# Substitutions in a minibinder against dihydrofolate reductase

The target is dihydrofolate reductase from Hyphomicrobiales: MVSSGIDDVIYMFAMSLDGFIAREDGTFDWLDNFPPDDDYDFSGFMASLSGIVMGRATYDVVRREPEWAYAQYPCLVATSRPLDNLPENAEAMAGTPAEMLANLRARGAKGRIWLLGGGDFARQFMDAGMLDAIEIGTIPIILGSGIRAFGGKQADRWLDLAFAKPLANGAVHTQYRVRR

The starting binder is: MKKKKRPGPALLRLWAYFGFGKDGDPEAKEAYRRAFDAYRETDDDEEAARLHRELVRIQREAIEAAR

Computed backbone of the complex, before any changes:
Amino acid sequence: MVSSGIDDVIYMFAMSLDGFIAREDGTFDWLDNFPPDDDYDFSGFMASLSGIVMGRATYDVVRREPEWAYAQYPCLVATSRPLDNLPENAEAMAGTPAEMLANLRARGAKGRIWLLGGGDFARQFMDAGMLDAIEIGTIPIILGSGIRAFGGKQADRWLDLAFAKPLANGAVHTQYRVRR
Amino acid sequence: MKKKKRPGPALLRLWAYFGFGKDGDPEAKEAYRRAFDAYRETDDDEEAARLHRELVRIQREAIEAAR
């Protein structure tokens, strides 16, 4: 039996059946062409959040877009390098996962925090005991190669299943609790 | 003519994919999907930027309604 806390740090993403979040070149055309489905309430997931944390590589991808979609959340970008023109409600810092969480909590992020990515950054939080849950939309495609949802070499980690729900479009949505 | 669609926005892709839930506002769902499809189809960068702003607006309003 697993439980979720109101202040979980959660890594939530879509991936191919064989564990990739993007092609080698960073593209995700395969996901853009996958039919949408309302079996999962993503607006409810977003409404449950109090803050967002992301690695520098993920920030670089999402910052290129015309509009910053996360202005209503305290956001933290993990980087040791200065960032110019930070978007609304975003800060940057270097530090441990614990220091990053403390920063967000001090800025009012008292509930659930979305770790937006990437896989190496999620591994850092997992290794530090600061990642509570992993939530995955598994898309029924095999890519064969690409950018992995979980990066780097690391020790095996056992997870506890919280739920699994097949969706009408053929995806399976799962949540796992991270064991410590 | 048109060669290929514009890639979906990285920040909003999960939204377009997973949607608003079964109890979500049907008008917001329709507007989002229409704007997303138009964003993918256009090869006009100014129109793409306007549609992206529209997608972000709909997302923000749906989050507020879900709270």

All structures, and all verdicts on whether binding rises, falls or holds, are computed rather than measured.

## Tryptophan 15 to phenylalanine, histidine 52 to phenylalanine

This pair is predicted to be neutral, so the starting binder remains the reference. Phe15 lies against the target's Phe42 and Ser43, as the tryptophan does. Phe52 still covers the target's Glu65–Glu67 loop, though it cannot make the histidine's hydrogen bond to Glu65.

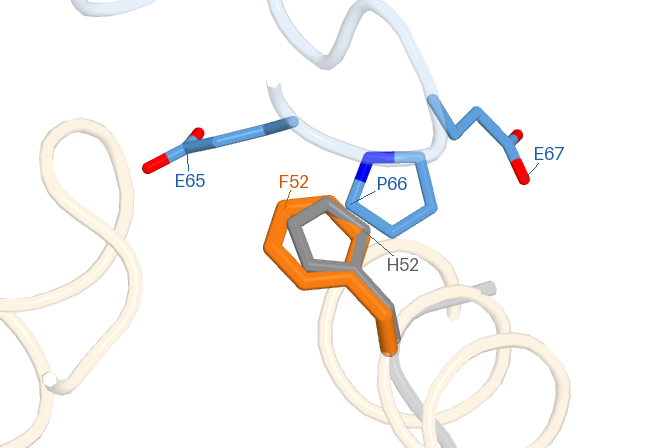
Histidine 52 to phenylalanine beside Glu65, Pro66 and Glu67, with the old side chain gray, the new orange and target residues blue. The close-ups each come from a single predicted structure, whose polar contacts are dashed; a bond that most other predictions lack is treated as absent in the text.

## Alanine 10 to histidine

Predicted binding is essentially unchanged, and alanine stays. From the binder's first helix, the histidine keeps contact with target Phe28 and also reaches Val61, Val62 and Leu116. Binder Tyr17 loses its backbone hydrogen bond to target Asp37, which may offset that packing.

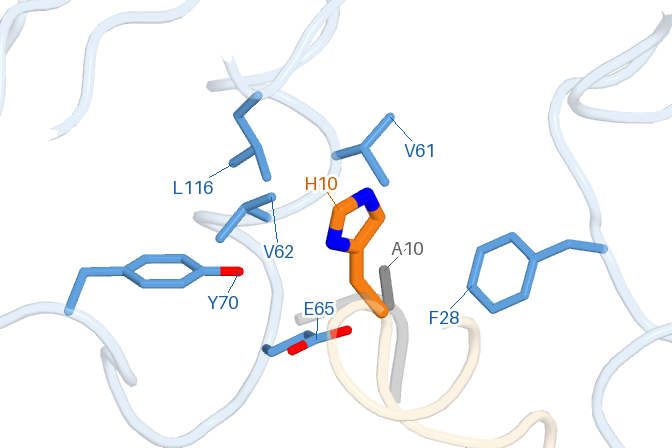
Alanine 10 to histidine among target Phe28, Val61, Val62 and Leu116.

## Proline 7 to asparagine, tryptophan 15 to methionine

The mutant is predicted to bind more weakly and is dropped. Asn7, in the binder's opening loop, hydrogen-bonds to the backbone of target Phe28, and Met15 retains the tryptophan's partners. However, binder Tyr17 leaves target Phe34 and Ile139. Neither substitution can be blamed separately.

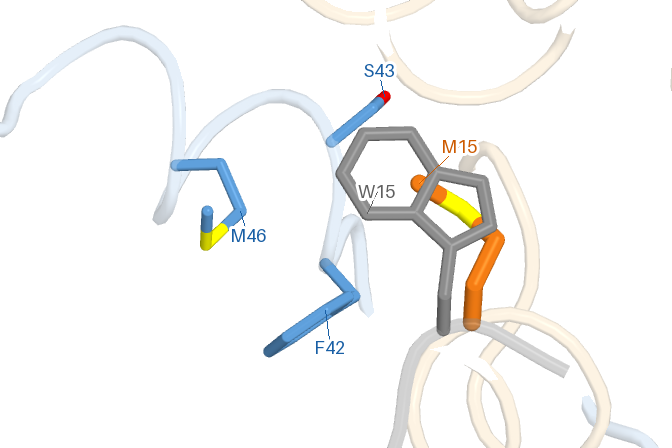
Tryptophan 15 to methionine near target Phe42, Ser43 and Met46.

## Glycine 8 to alanine, tyrosine 17 to lysine

Together these are predicted to improve binding, and both enter the reference. Ala8 loses the glycine's backbone hydrogen bond to target Asp32. In the first helix, Lys17 gives up the tyrosine's packing against target Leu31, Ile139 and Ala171, but hydrogen-bonds to the backbone of Leu31, Asp32 and Phe34. An ammonium group suits clustered carbonyl oxygens, a plausible source of the gain, although the lysine is not tested alone.

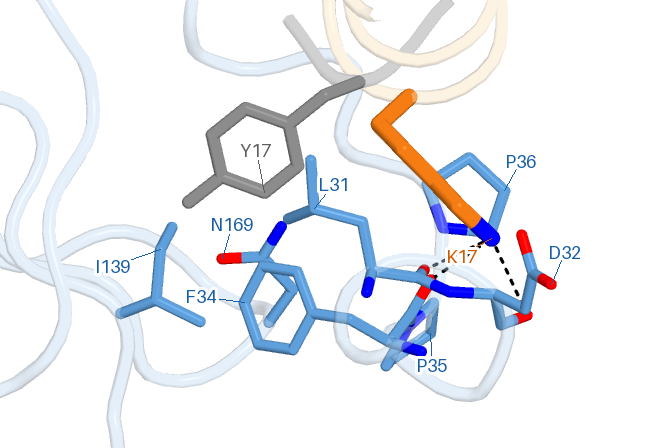
Tyrosine 17 to lysine beside target Leu31, Asp32, Phe34 and Pro36.

## Leucine 11 to alanine, leucine 14 to phenylalanine

The modelled interaction gets stronger, making this the reference. Bulk moves one turn along the first helix. Ala11 surrenders the leucine's packing on target Phe42 and only grazes Tyr70. Where Leu14 merely brushes target Ala14, Phe14 settles against Met12, Ala14, Tyr40 and Phe42. This largely hydrophobic patch suits a ring, but the benefit belongs to the pair.

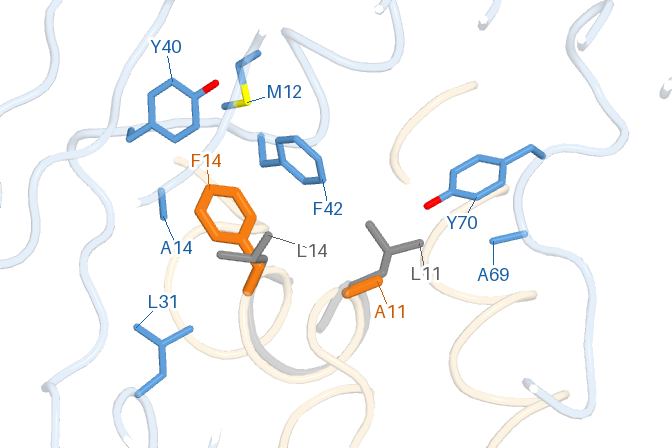
Leucine 11 to alanine and leucine 14 to phenylalanine, with target Met12, Tyr40, Phe42 and Tyr70.

## Alanine 10 to phenylalanine, histidine 52 to phenylalanine

By the score this mutant is level with the reference, which stands. Phe10 adds target Leu31 to the existing Phe28 contact, while Phe52 preserves the histidine's packing but forfeits a hydrogen bond to the backbone of target Glu67. The effects may cancel, or both may be small.

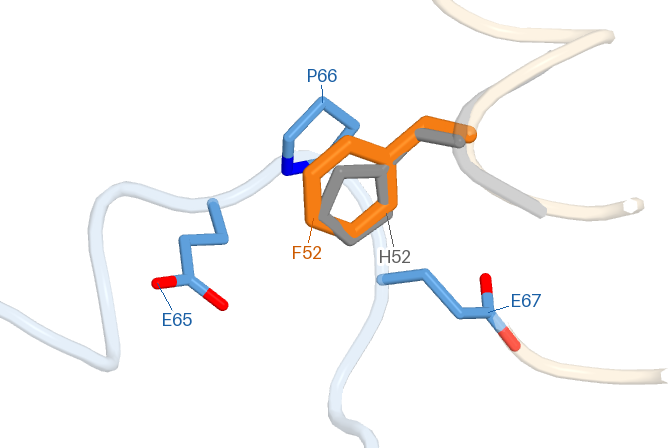
Histidine 52 to phenylalanine against target Glu65, Pro66 and Glu67.

## Tryptophan 15 to phenylalanine, histidine 52 to phenylalanine, revisited

On the current reference, this pair is predicted to impair binding severely and is discarded. Phe15 keeps its partners, but Phe52 retains only packing on target Glu67. Binder Phe14 also loses target Met12, and binder Phe18 loses target Phe34 and Ile139. The once neutral pair apparently unsettles the remodelled interface, so tolerance depends on background.

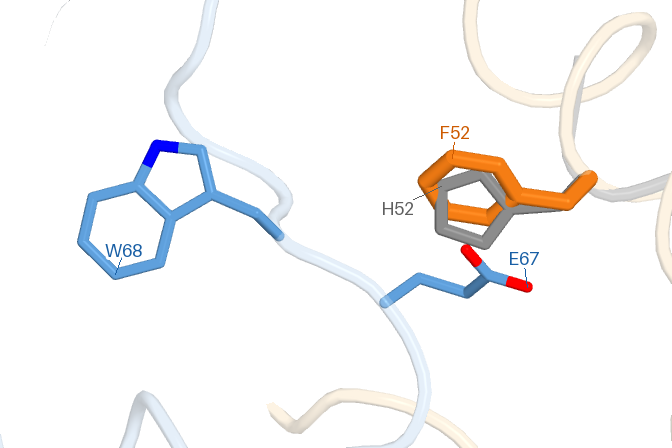
Histidine 52 to phenylalanine near target Glu67 and Trp68, with the old binder superposed on the new pose.

## Alanine 10 to valine, lysine 29 to isoleucine

This mutant is inferior by the score and is not kept. Val10 gains target Val61, while Ile29, in the second helix, loses the lysine's marginal contact with target Asp38. Binder Phe14 comes away from target Met12 and Tyr40, perhaps outweighing the new packing.

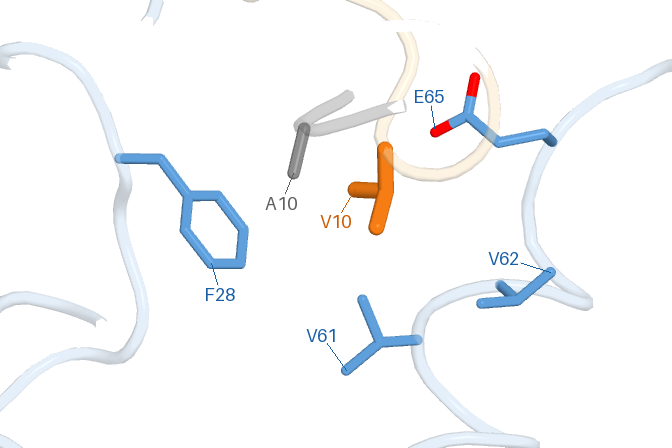
Alanine 10 to valine near target Phe28, Val61, Val62 and Glu65.

## Glycine 19 to valine

The substitution is predicted to be strongly deleterious, so glycine stays. In the loop after the first helix, Val19 still makes the backbone hydrogen bond to target Ser43, but binder Phe14, Trp15 and Phe18 lose target Tyr40, Ser43 and Ile139, respectively. Glycine probably allows a turn or close approach that a side chain hinders.

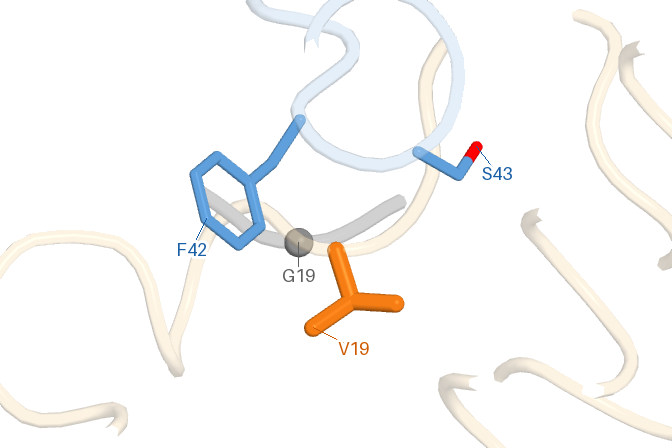
Glycine 19 to valine beside target Phe42 and Ser43.

## Tryptophan 15 to phenylalanine, phenylalanine 18 to methionine

Here the modelled interaction gets weaker, and neither substitution is retained. At the end of the first helix, Phe18 spans target Phe34, Asp37, Tyr40, Ile139, Leu167 and Ala171; methionine packs only against Tyr40, Phe42 and His173. Since position 15 keeps its partners, losing the broad ring at 18 is the likelier cause.

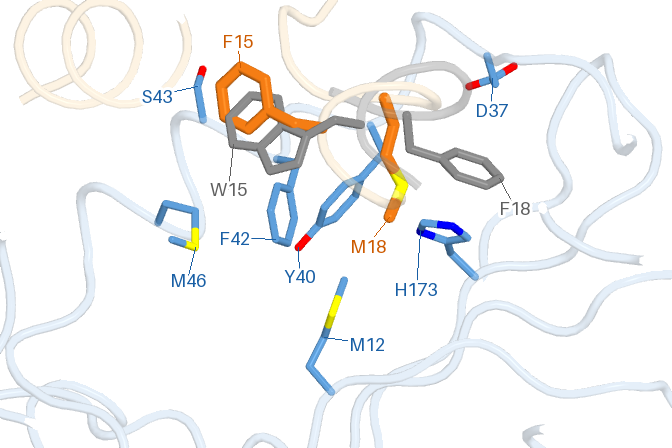
Phenylalanine 18 to methionine and tryptophan 15 to phenylalanine, with target Tyr40, Phe42, Ser43 and His173.

## Glycine 19 to tyrosine, phenylalanine 20 to tyrosine

These loop substitutions are predicted to impair binding and are set aside. Tyr20 rests on target Pro36 and Asp38, where the phenylalanine only skims the surface. Tyr19 touches target Ser43 but loses the backbone hydrogen bond, again consistent with a preference for glycine.

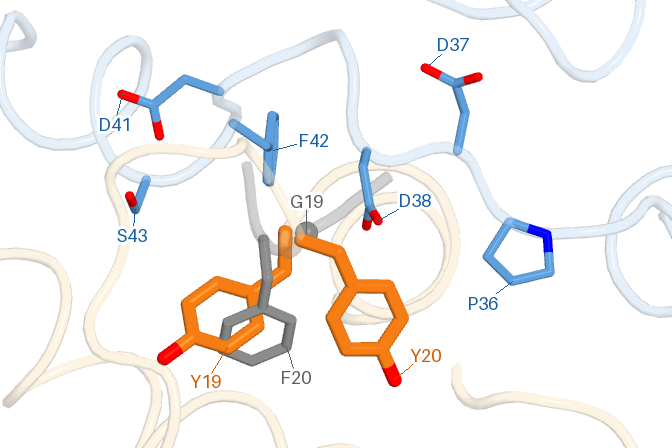
Glycine 19 and phenylalanine 20 to tyrosine, near target Pro36, Asp38 and Ser43.

## Lysine 22 to threonine, glutamine 59 to arginine

Much weaker binding is predicted, and the reference holds. Thr22, in the same binder loop, still hydrogen-bonds to the backbone of target Asp38 but lacks the lysine's packing and its salt bridge to Asp39. Position 59 hardly meets the target with either residue, so removing a positive charge from this acidic stretch is the probable cost.

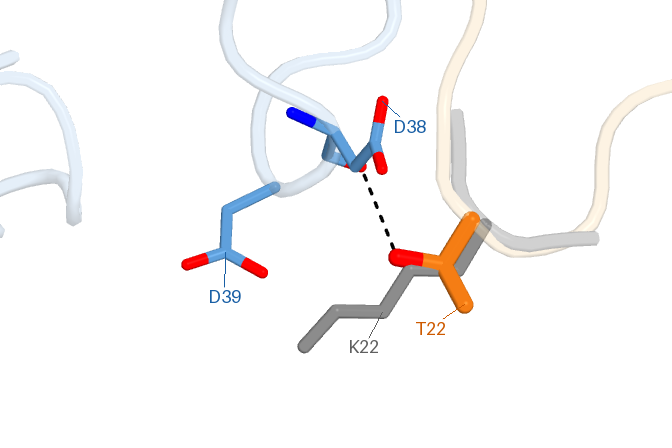
Lysine 22 to threonine beside target Asp38 and Asp39.

## Arginine 53 to tryptophan, arginine 67 to aspartate

The mutant is far inferior by the score and goes no further. Trp53, in the third helix, lies against target Glu67 as the arginine does, but without a complementary charge. Terminal Asp67 loses the hydrogen bond to target Gln72 and most contact with Ala47. Making the binder less positive plausibly hurts against so acidic a surface.

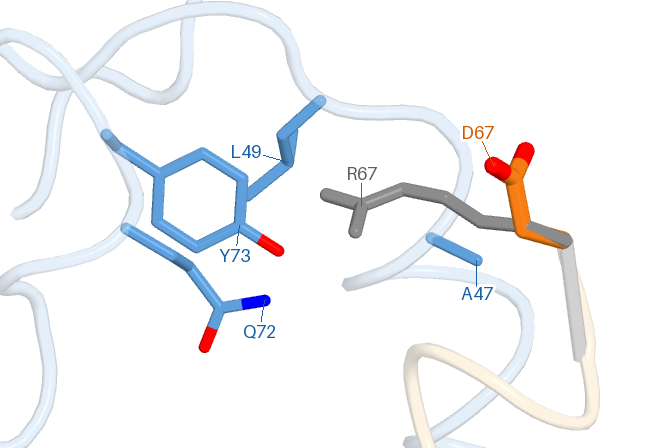
Arginine 67 to aspartate near target Ala47, Leu49, Gln72 and Tyr73.

## Arginine 13 to tyrosine

This mutant is predicted to bind more tightly and becomes the reference. In the first helix, arginine contacts target Phe28 and forms a salt bridge with Asp32. Tyrosine lies across Phe28, Leu31 and Asp32 and hydrogen-bonds to the aspartate. A ring with a polar tip seems to fit this mixed patch better than a charge does.

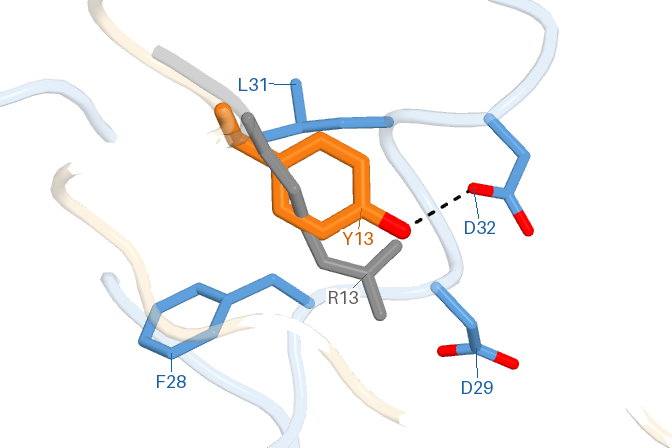
Arginine 13 to tyrosine with target Phe28, Asp29, Leu31 and Asp32.

## Phenylalanine 14 to leucine

The reversion is predicted to be neutral, and phenylalanine is retained. Leucine keeps target Phe42 but loses Met12, Phe13 and Ala14. The ring therefore looks dispensable in this background, and binder Ala11 may have contributed more to the earlier gain than its contacts suggest.

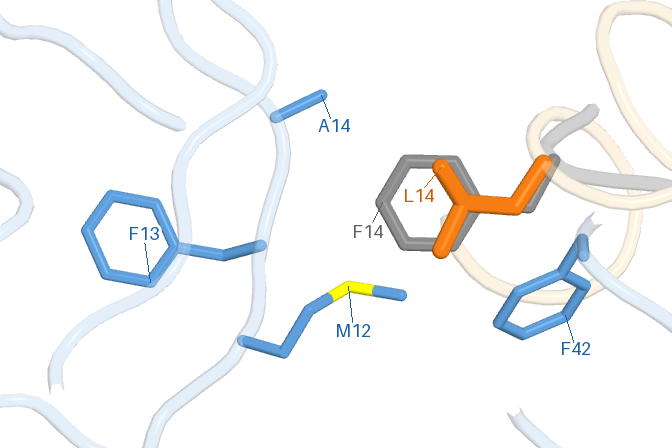
Phenylalanine 14 to leucine among target Met12, Phe13, Ala14 and Phe42.

## Glycine 19 to glutamine, isoleucine 63 to valine

The modelled interaction gets much weaker, so both are rejected. Gln19 keeps only part of the glycine's hydrogen bonding to target Ser43. Val63 still meets target Met46 and Ala47, although nearby binder Arg60 loses its salt bridge to target Glu67. Replacing glycine is again suspect, but the valine cannot be cleared.

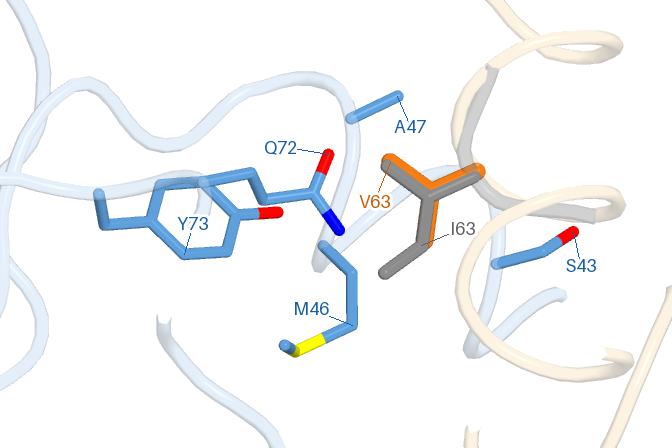
Isoleucine 63 to valine near target Met46, Ala47 and Gln72.

## The final design and what the target favors

The best design carries Ala8, Ala11, Tyr13, Phe14 and Lys17, has a confidently modelled interface, and is predicted to bind far more tightly than the start: MKKKKRPAPAALYFWAKFGFGKDGDPEAKEAYRRAFDAYRETDDDEEAARLHRELVRIQREAIEAAR

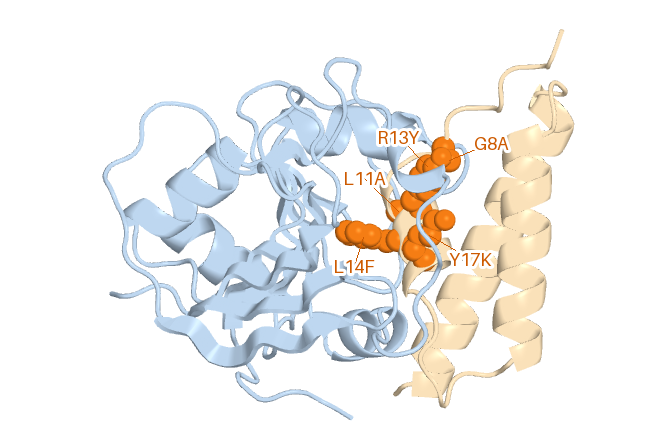
The final complex, with the target pale blue, the binder pale orange and the substituted side chains as orange spheres.

The predictions favor a first helix that combines packing with hydrogen bonds: tyrosine at 13 for target Phe28, Leu31 and Asp32, and lysine at 17 for the nearby backbone carbonyls. Around target Tyr40 and Phe42, they favor phenylalanine or leucine at binder position 14, alongside a small residue at 11, and probably tryptophan at 15 and phenylalanine at 18. Extra bulk at 10 adds contacts without predicted benefit.

Beyond that helix, they favor glycine at 19, lysine at 22 facing target Asp39, and keeping binder His52, Arg53 and Arg60 by target Glu67, with binder Arg67 at the terminus. Much of this rests on paired substitutions or contacts alone. The clearest thing to avoid is a side chain at 19, followed by loss of positive charge near the target's acidic loops.